# Reshaping a nanobody against a NIPSNAP family protein

A tryptophan in a helix, followed immediately by an arginine, is the landmark of this site on a NIPSNAP family protein from Bacillaceae. Every structure here is a computer model, and every effect on binding is judged from the modelled interface, not measured.

Target: MIYELREYVASEDKVEALHKRFKDSTLPIFEKHHIVVKGFWTDHQNPGKLVYLCQFNSIEEQKAAWRSFGSDPEWIKIKQVSEANGSLVTSMTSTLLDPVDYTPQP

Starting nanobody: QVKLEESGGGLVQAGGSLRLSCAASGRTSSIKDVGWFRQTPGKERELVAAISWKGPWTHYADSVKGRFTISRDNAKSTVYLQMNSLKPEDTAVYYCAAIRFDFTWDYWGPGTQVTVSS

Computed backbone of the complex, before any changes:
Amino acid sequence: MIYELREYVASEDKVEALHKRFKDSTLPIFEKHHIVVKGFWTDHQNPGKLVYLCQFNSIEEQKAAWRSFGSDPEWIKIKQVSEANGSLVTSMTSTLLDPVDYTPQP
Amino acid sequence: QVKLEESGGGLVQAGGSLRLSCAASGRTSSIKDVGWFRQTPGKERELVAAISWKGPWTHYADSVKGRFTISRDNAKSTVYLQMNSLKPEDTAVYYCAAIRFDFTWDYWGPGTQVTVSS
């Protein structure tokens, strides 16, 4: 079991467009490719920073899932259309995380 | 930014070979993966092959396994697609694409036509 924390910094004046793309398109396509999201947040002091946490069974499956997602013709078209006037994201970081056994359970 | 330029397309008889090249220029240090897509009229682009800019990872579509080989020359910032045993169904526009800093294809070349005659 491995987690991936992803942090996107939206391009200037593109914060709403980034969130709309996630809500309307990215999340449904994540489900198609077995990308399990545990949560979405914005940085309280930097609302243009979108943070989300993904869960995978292994590093190998994490790589396979993202490559499957990225090559999906549906996603390629959506990305091209939504970014016709410039990228929605200026930077991104990804941190792979191993769980620890003391995480409180709901 | 990164600019991608394909070359090596053309007309070839079935059973023949072509080698496509994709030259990358600009801020190439930001590239994670490079891949080849193809598209026929009325269909969506499909991933044919991909290679990591660093490390040993490669990927091939089932339809081209054993016939196509992707390789790279980082000193020349160039990725190659060797296409052997070509079939008429391989006829398409071939696009080079590159991943910037996530797993989505941010950069695209203009494409090169490959036509395989029977």
């Amino acid at each position: 079991m491995i987690y991936e924390l992803r942090e996107y910094v939206a391009s200037e004046d593109k914060v709403e467009a980034l969130h709309k793309r996630f809500k309307d398109s990215t999340l449904p396509i994540f489900e198609k490719h077995h990308i399990v999201v545990k949560g979405f947040w914005t940085d309280h002091q930097n609302p243009g920073k979108l943070v989300y946490l993904c869960q995978f069974n292994s590093i190998e499956e994490q790589k396979a899932a993202w490559r499957s997602f990225g090559s999906d013709p549906e996603w390629i078209k959506i990305k091209q259309v939504s970014e016709a006037n410039g990228s929605l994201v200026t930077s991104m970081t990804s941190t792979l995380l191993d769980p620890v056994d003391y995480t409180p359970q709901p | 930014q990164v600019k991608l330029e394909e070359s090596g397309g053309g007309l070839v008889q079935a059973g023949g070979s072509l080698r496509l090249s994709c030259a990358a220029s600009g801020r190439t240090s930001s590239i994670k993966d490079v891949g080849w897509f193809r598209q026929t009229p009325g269909k969506e682009r499909e991933l044919v092959a991909a290679i990591s800019w660093k490390g040993p990872w490669t990927h091939y579509a089932d339809s081209v396994k054993g016939r196509f080989t992707i390789s790279r020359d980082n000193a020349k910032s160039t990725v190659y697609l060797q296409m052997n045993s070509l079939k008429p169904e391989d006829t398409a526009v071939y696009y080079c694409a590159a991943i910037r800093f996530d797993f989505t294809w941010d950069y695209w070349g203009p494409g090169t036509q490959v036509t395989v005659s029977s």

Numbering is sequential along each chain, not by an antibody scheme. Residues belong to the binder unless marked as the target's. Each mutant is built from and compared with the parent, the best design so far.

## W to Y at position 57, F to S at 103, W to H at 105

Would these substitutions make the binder better? Probably not; it looks far worse. In the parent, W57 in CDR2 lies against target R67, while in CDR3, F103 covers target W66 and R67 and W105 engages target G70 and I76. The mutant has no reliable pose. Three aromatic side chains shrink together, so none can be singled out.

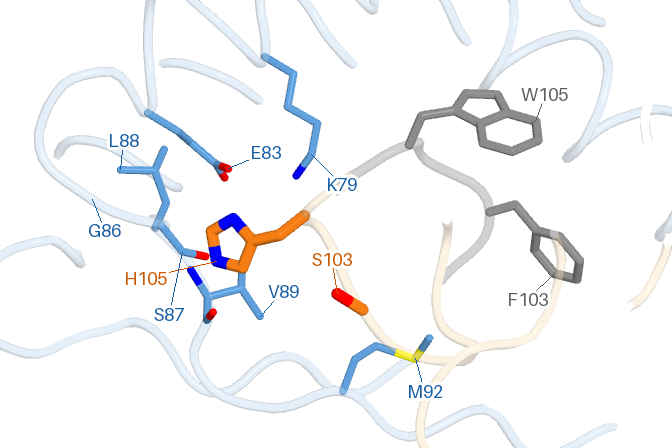
F to S at 103 and W to H at 105, overlaid on the parent's pose near target K79, E83 and V89 (old side chains gray, new orange, target blue). In every panel, a dashed line is a polar contact in that particular model; the description keeps to bonds found in a majority of the models.

## W to L at position 105

How does this mutant compare with the parent in predicted affinity? It falls far short, with no dependable pose. W105 hydrogen-bonds to the backbone of target G70 and rests on target I76. Leucine offers neither a broad ring nor a side-chain donor, so hydrophobicity alone seems insufficient.

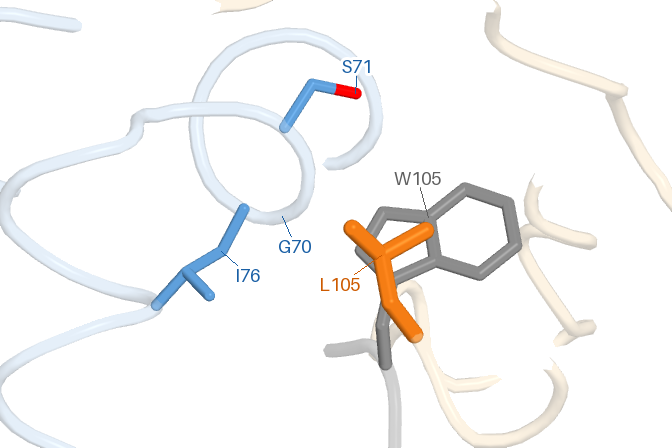
W to L at 105, with target G70, S71 and I76.

## W to E at position 105

Is predicted binding gained or reduced with glutamate here? Reduced, and the pose is uncertain. A carboxylate probably makes a poor replacement for a ring beside the nonpolar target I76.

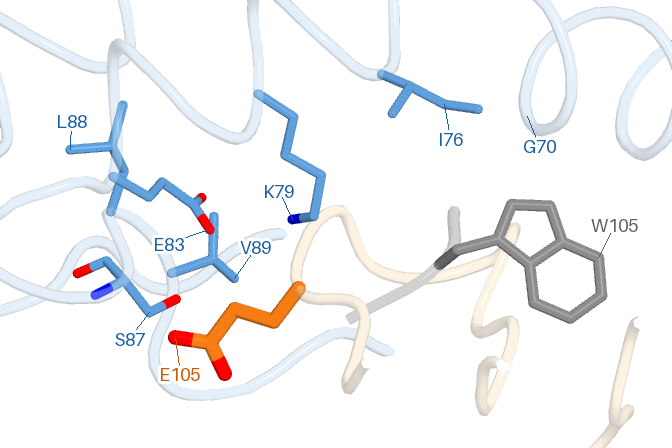
W to E at 105, overlaid on the parent's pose near target G70, I76 and K79.

## F to I at position 103

Will the target be bound less tightly? Yes, according to the prediction, which settles on no clear pose. Branched isoleucine may fail to reproduce the flat contact F103 makes with target W66 and R67, while offering nothing polar in exchange.

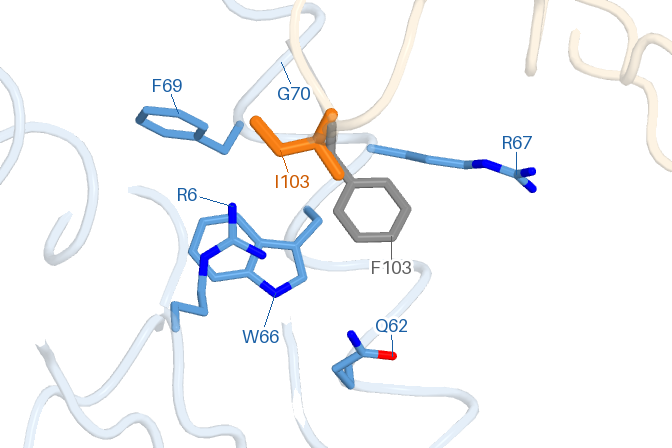
F to I at 103, with target R6, W66 and R67.

## R to G at position 100, F to R at 103

Would this pair improve the binder? Probably not; it looks worse, and its placement is unreliable. Glycine removes the CDR3 arginine that hydrogen-bonds to the backbone of target V89, and R103 brings positive charge toward target R67. Either could contribute.

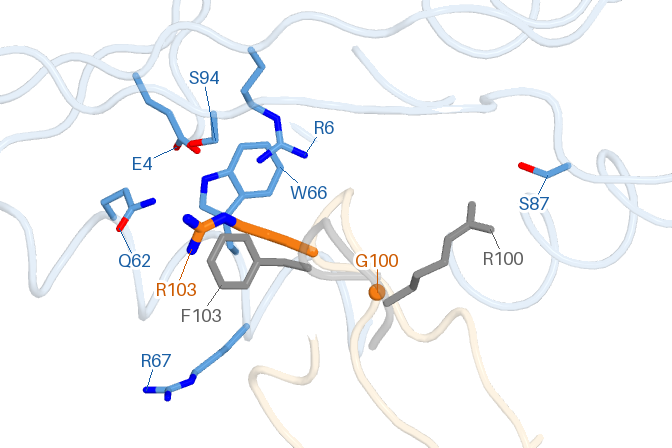
R to G at 100 and F to R at 103, with target R6, W66, R67 and S87.

## R to M at position 100, D to Y at 106

How does this mutant's expected affinity compare? It is far below the parent's, with no trustworthy pose. Methionine cannot replace the hydrogen bond from R100, and tyrosine cannot replace the salt bridge from D106, in CDR3, to target K79. Their shares cannot be separated.

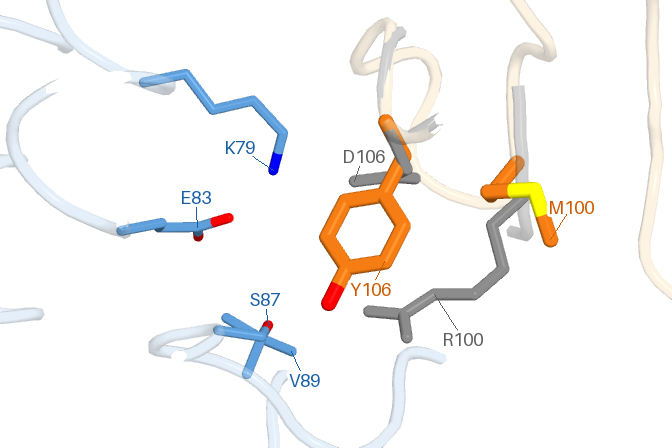
R to M at 100 and D to Y at 106, overlaid on the parent's pose near target K79, E83 and V89.

## R to F at position 100, F to L at 103

Is modelled binding gained or reduced? Greatly reduced, again without a clear pose. The mutant gives up both the arginine reaching target V89 and the ring against target W66. The isoleucine result makes position 103 a plausible contributor.

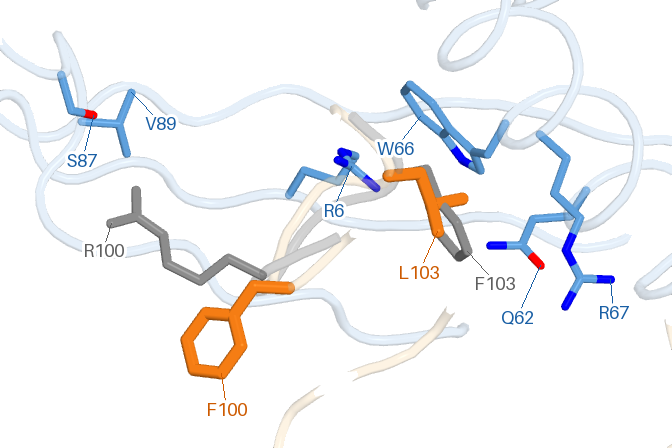
R to F at 100 and F to L at 103, with target W66, R67 and V89.

## G to Q at position 55, W to Y at 105

Will the target be held less tightly? No, the prediction is tighter, and this mutant becomes the parent. Position 55 in CDR2 makes no lasting target contact before or after. Y105 lies against target G70, without tryptophan's hydrogen bond or its contact with target I76. A ring may suit the exposed backbone at glycine, but the contacts do not explain the gain, and neither substitution is tested alone.

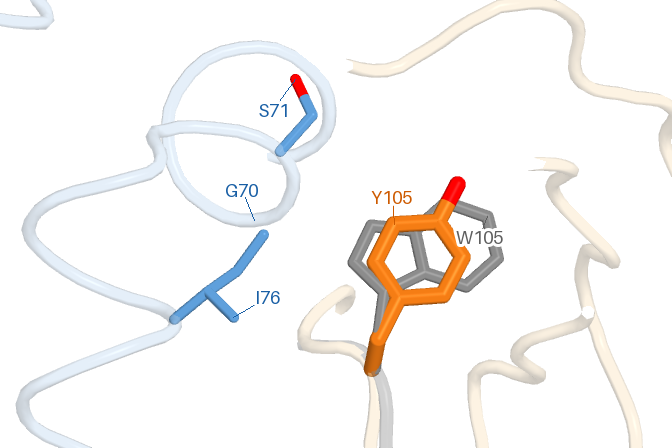
W to Y at 105, with target G70, S71 and I76.

## D to T at position 33

Would this CDR1 substitution help? Probably not; binding looks unchanged, so the parent stays. D33 forms a salt bridge with target R67, whereas T33 makes no steady contact. That bridge appears dispensable.

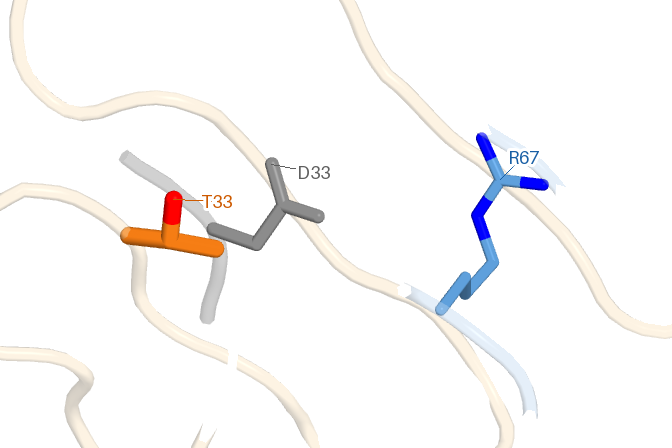
D to T at 33, with target R67.

## R to Y at position 100

How does this mutant compare in predicted affinity? It matches the parent closely and is not kept. The hydrogen bond to target V89 disappears, and neighbouring F101 loses touch with target V89 and S91. Since this costs so little, the earlier losses involving position 100 may owe more to the accompanying substitutions.

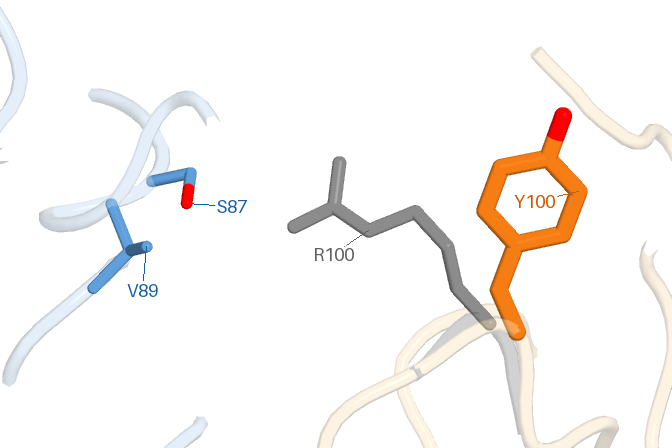
R to Y at 100, with target S87 and V89.

## D to R at position 106

Is computed binding gained or reduced? Sharply reduced, with no convincing pose. D106 pairs with target K79, despite sitting near the like-charged target E83. Reversing the charge probably turns attraction to the lysine into repulsion.

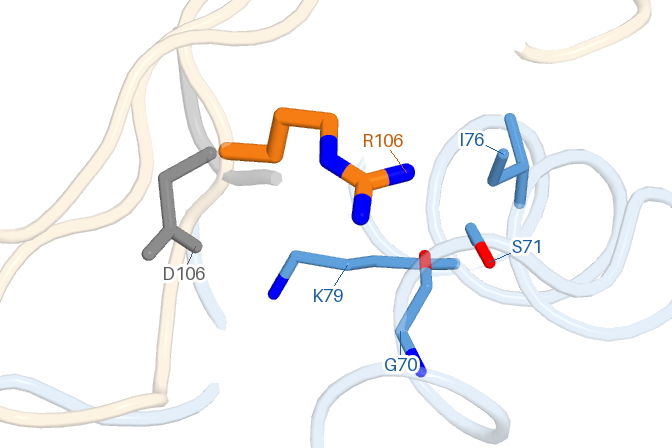
D to R at 106, overlaid on the parent's pose near target I76 and K79.

## S to A at position 52, F to L at 103

Will the target be bound less tightly? Yes, in the model. Position 52 in CDR2 only grazes target R67 either way. L103 keeps phenylalanine's contact with target W66 but not with target R67, the likelier source of the decline.

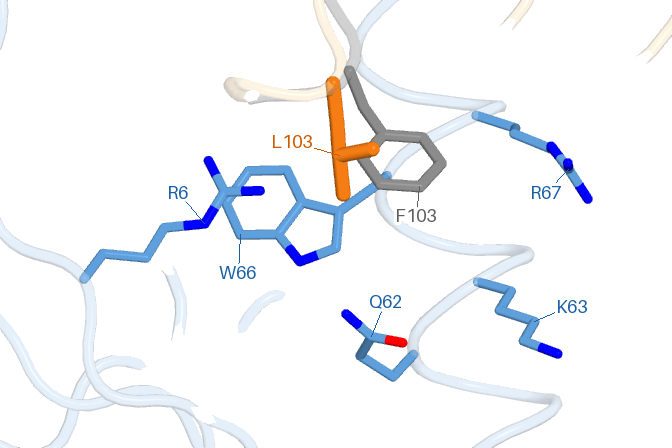
F to L at 103, with target R6, W66 and R67.

## D to Q at position 33, F to R at 101, Y to Q at 105

Would these substitutions make a better binder? Probably not; it looks far worse and lacks a reliable pose. F101 in CDR3 normally spreads across target V89, T90, S91 and M92, a largely strand surface. Losing this ring and Y105 plausibly matters more than losing the dispensable D33 bridge.

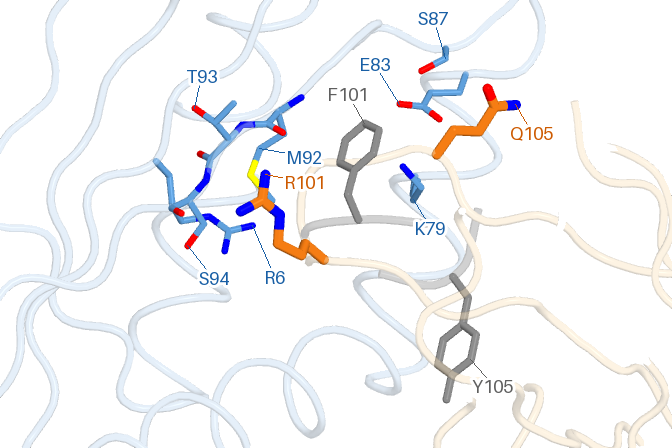
F to R at 101 and Y to Q at 105, overlaid on the parent's pose near target R6, K79 and M92.

## P to D at position 56, R to E at 100, F to D at 103

How does this mutant's predicted affinity compare? It outperforms the parent and replaces it. D103 still touches target W66, leaves target R67, and forms a salt bridge with target R6 on a strand. D102 in CDR3 gains contact with target M92. E100 gives up the bond to target V89, and neither it nor D56 in CDR2 steadily touches the target. The new charge pairing is an appealing explanation, though the three substitutions share the credit.

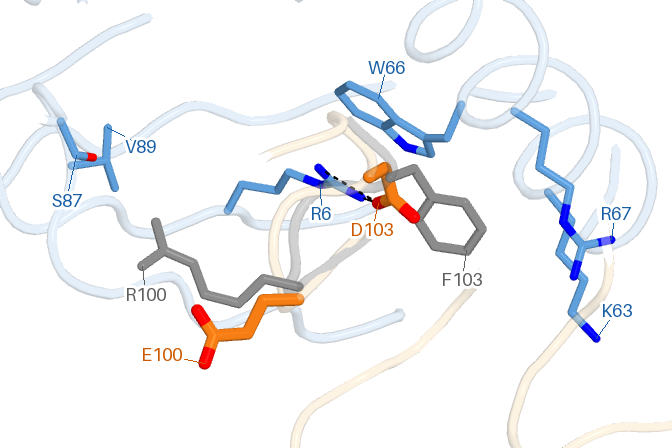
R to E at 100 and F to D at 103, with target R6, W66, R67 and V89.

## F to W at position 101, D to E at 106

Is predicted binding gained or reduced? Reduced. W101 keeps target V89 and M92 but loses target T90 and S91, while E106 retains the bridge to target K79. Nearby, D102 trades target M92 for K79, Y105 gains a backbone hydrogen bond to target G70, and T104 gains one to target W75 while losing its bond to target K79 and its contact with target F69. The larger side chains may unsettle the loop's fit.

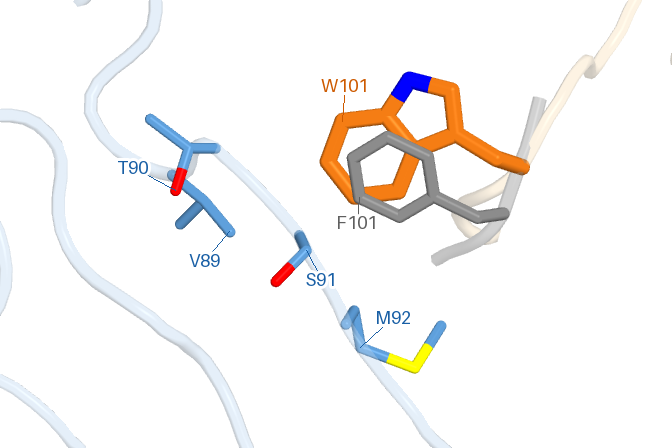
F to W at 101, with target V89, T90, S91 and M92.

## D to V at position 102

Will the target be held less tightly? Yes, far less, the model suggests. Valine still touches target M92, but T104 loses its hydrogen bond to target K79. Aspartate may help organize CDR3 and complement the basic target residues nearby.

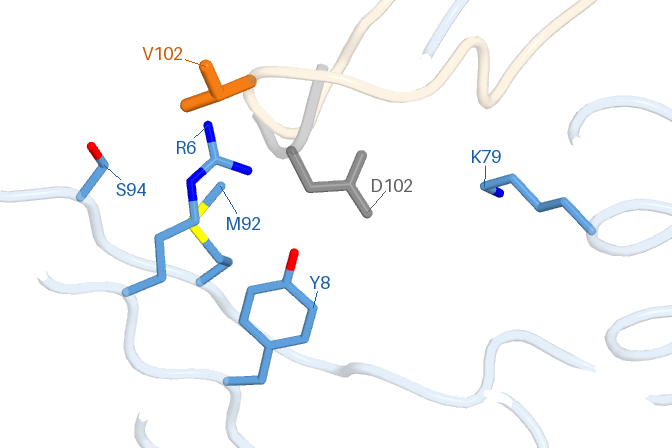
D to V at 102, with target R6, K79 and M92.

## D to T at position 33, in the current parent

Would this substitution improve the binder now? Probably, yes, and the mutant becomes the parent. The bridge to target R67 goes as before, but this time framework L47 meets that arginine and H59 in CDR2 hydrogen-bonds to it. Releasing it may let it find better partners, so a substitution's value can depend on its background.

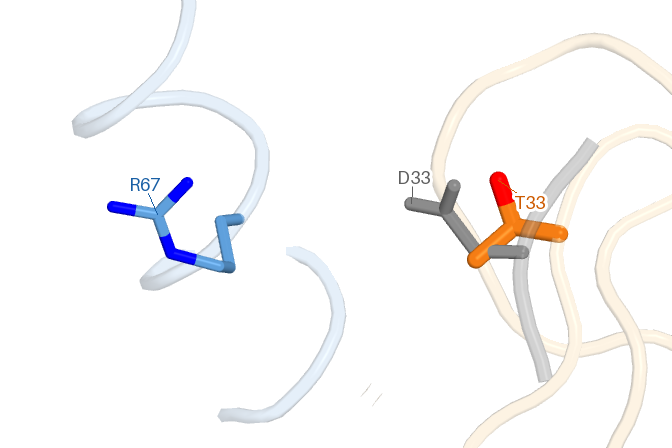
D to T at 33, with target R67.

## H to T at position 59, D to S at 102, T to S at 104

How does this mutant's expected affinity compare? It falls far short. T59 and L47 both lose target R67. S102 only brushes target M92, forfeiting aspartate's backbone hydrogen bond to target R6 and its bridge to target K79. S104 bonds to target W75 rather than K79 and leaves target F69. New contacts from W57 to target R67 and Y105 to target S71 apparently cannot compensate.

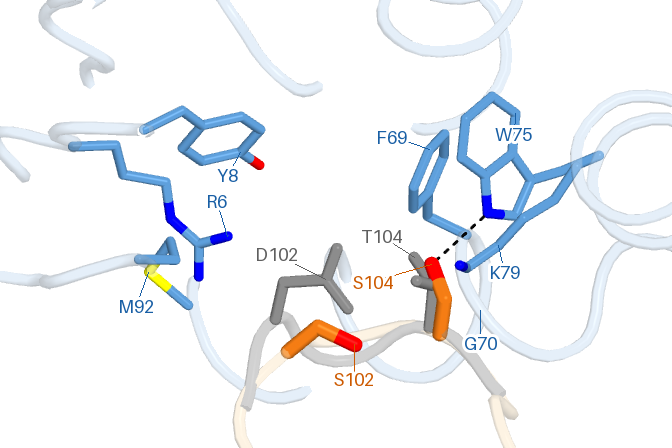
D to S at 102 and T to S at 104, with target R6, F69, W75, K79 and M92.

## What this target asks of a binder

The best design carries T33, Q55, D56, E100, D103 and Y105, and is predicted to bind far better than the starting nanobody, with a confidently modelled interface.

Final sequence: QVKLEESGGGLVQAGGSLRLSCAASGRTSSIKTVGWFRQTPGKERELVAAISWKQDWTHYADSVKGRFTISRDNAKSTVYLQMNSLKPEDTAVYYCAAIEFDDTYDYWGPGTQVTVSS

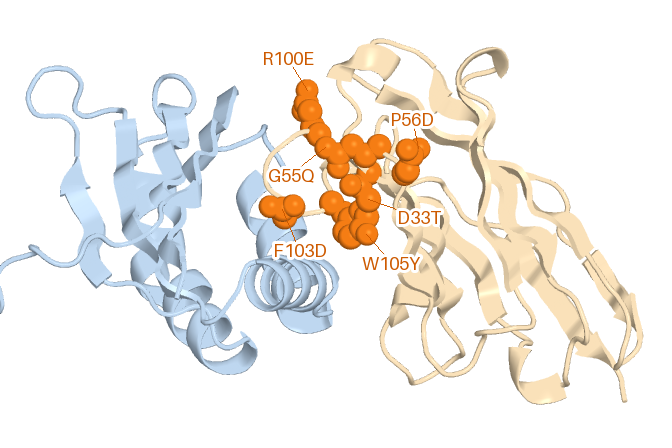
The final complex, with the target pale blue, the binder pale orange and side chains that differ from the start as orange spheres.

The predictions favor a CDR3 with acidic residues between aromatic ones. F101 covers target V89 through M92, and a large ring at 105, here tyrosine, lies on target G70. Aspartates at 102 and 106 pair with target K79, and D103 pairs with target R6 beside target W66. T104 fits against target F69, W75 and K79.

Outside CDR3, H59 and L47 hold target R67, with neutral threonine preferred at 33 in this setting. Framework F37 and W108 rest on target I76, and E44 pairs with target K77. Position 100 needs no direct contact.

The predictions argue against leucine or glutamate at 105, valine at 102, aliphatic replacements at 103 and positive charge at 106. With less certainty, because other substitutions accompany them, they also discourage replacing F101 or trimming H59 and T104.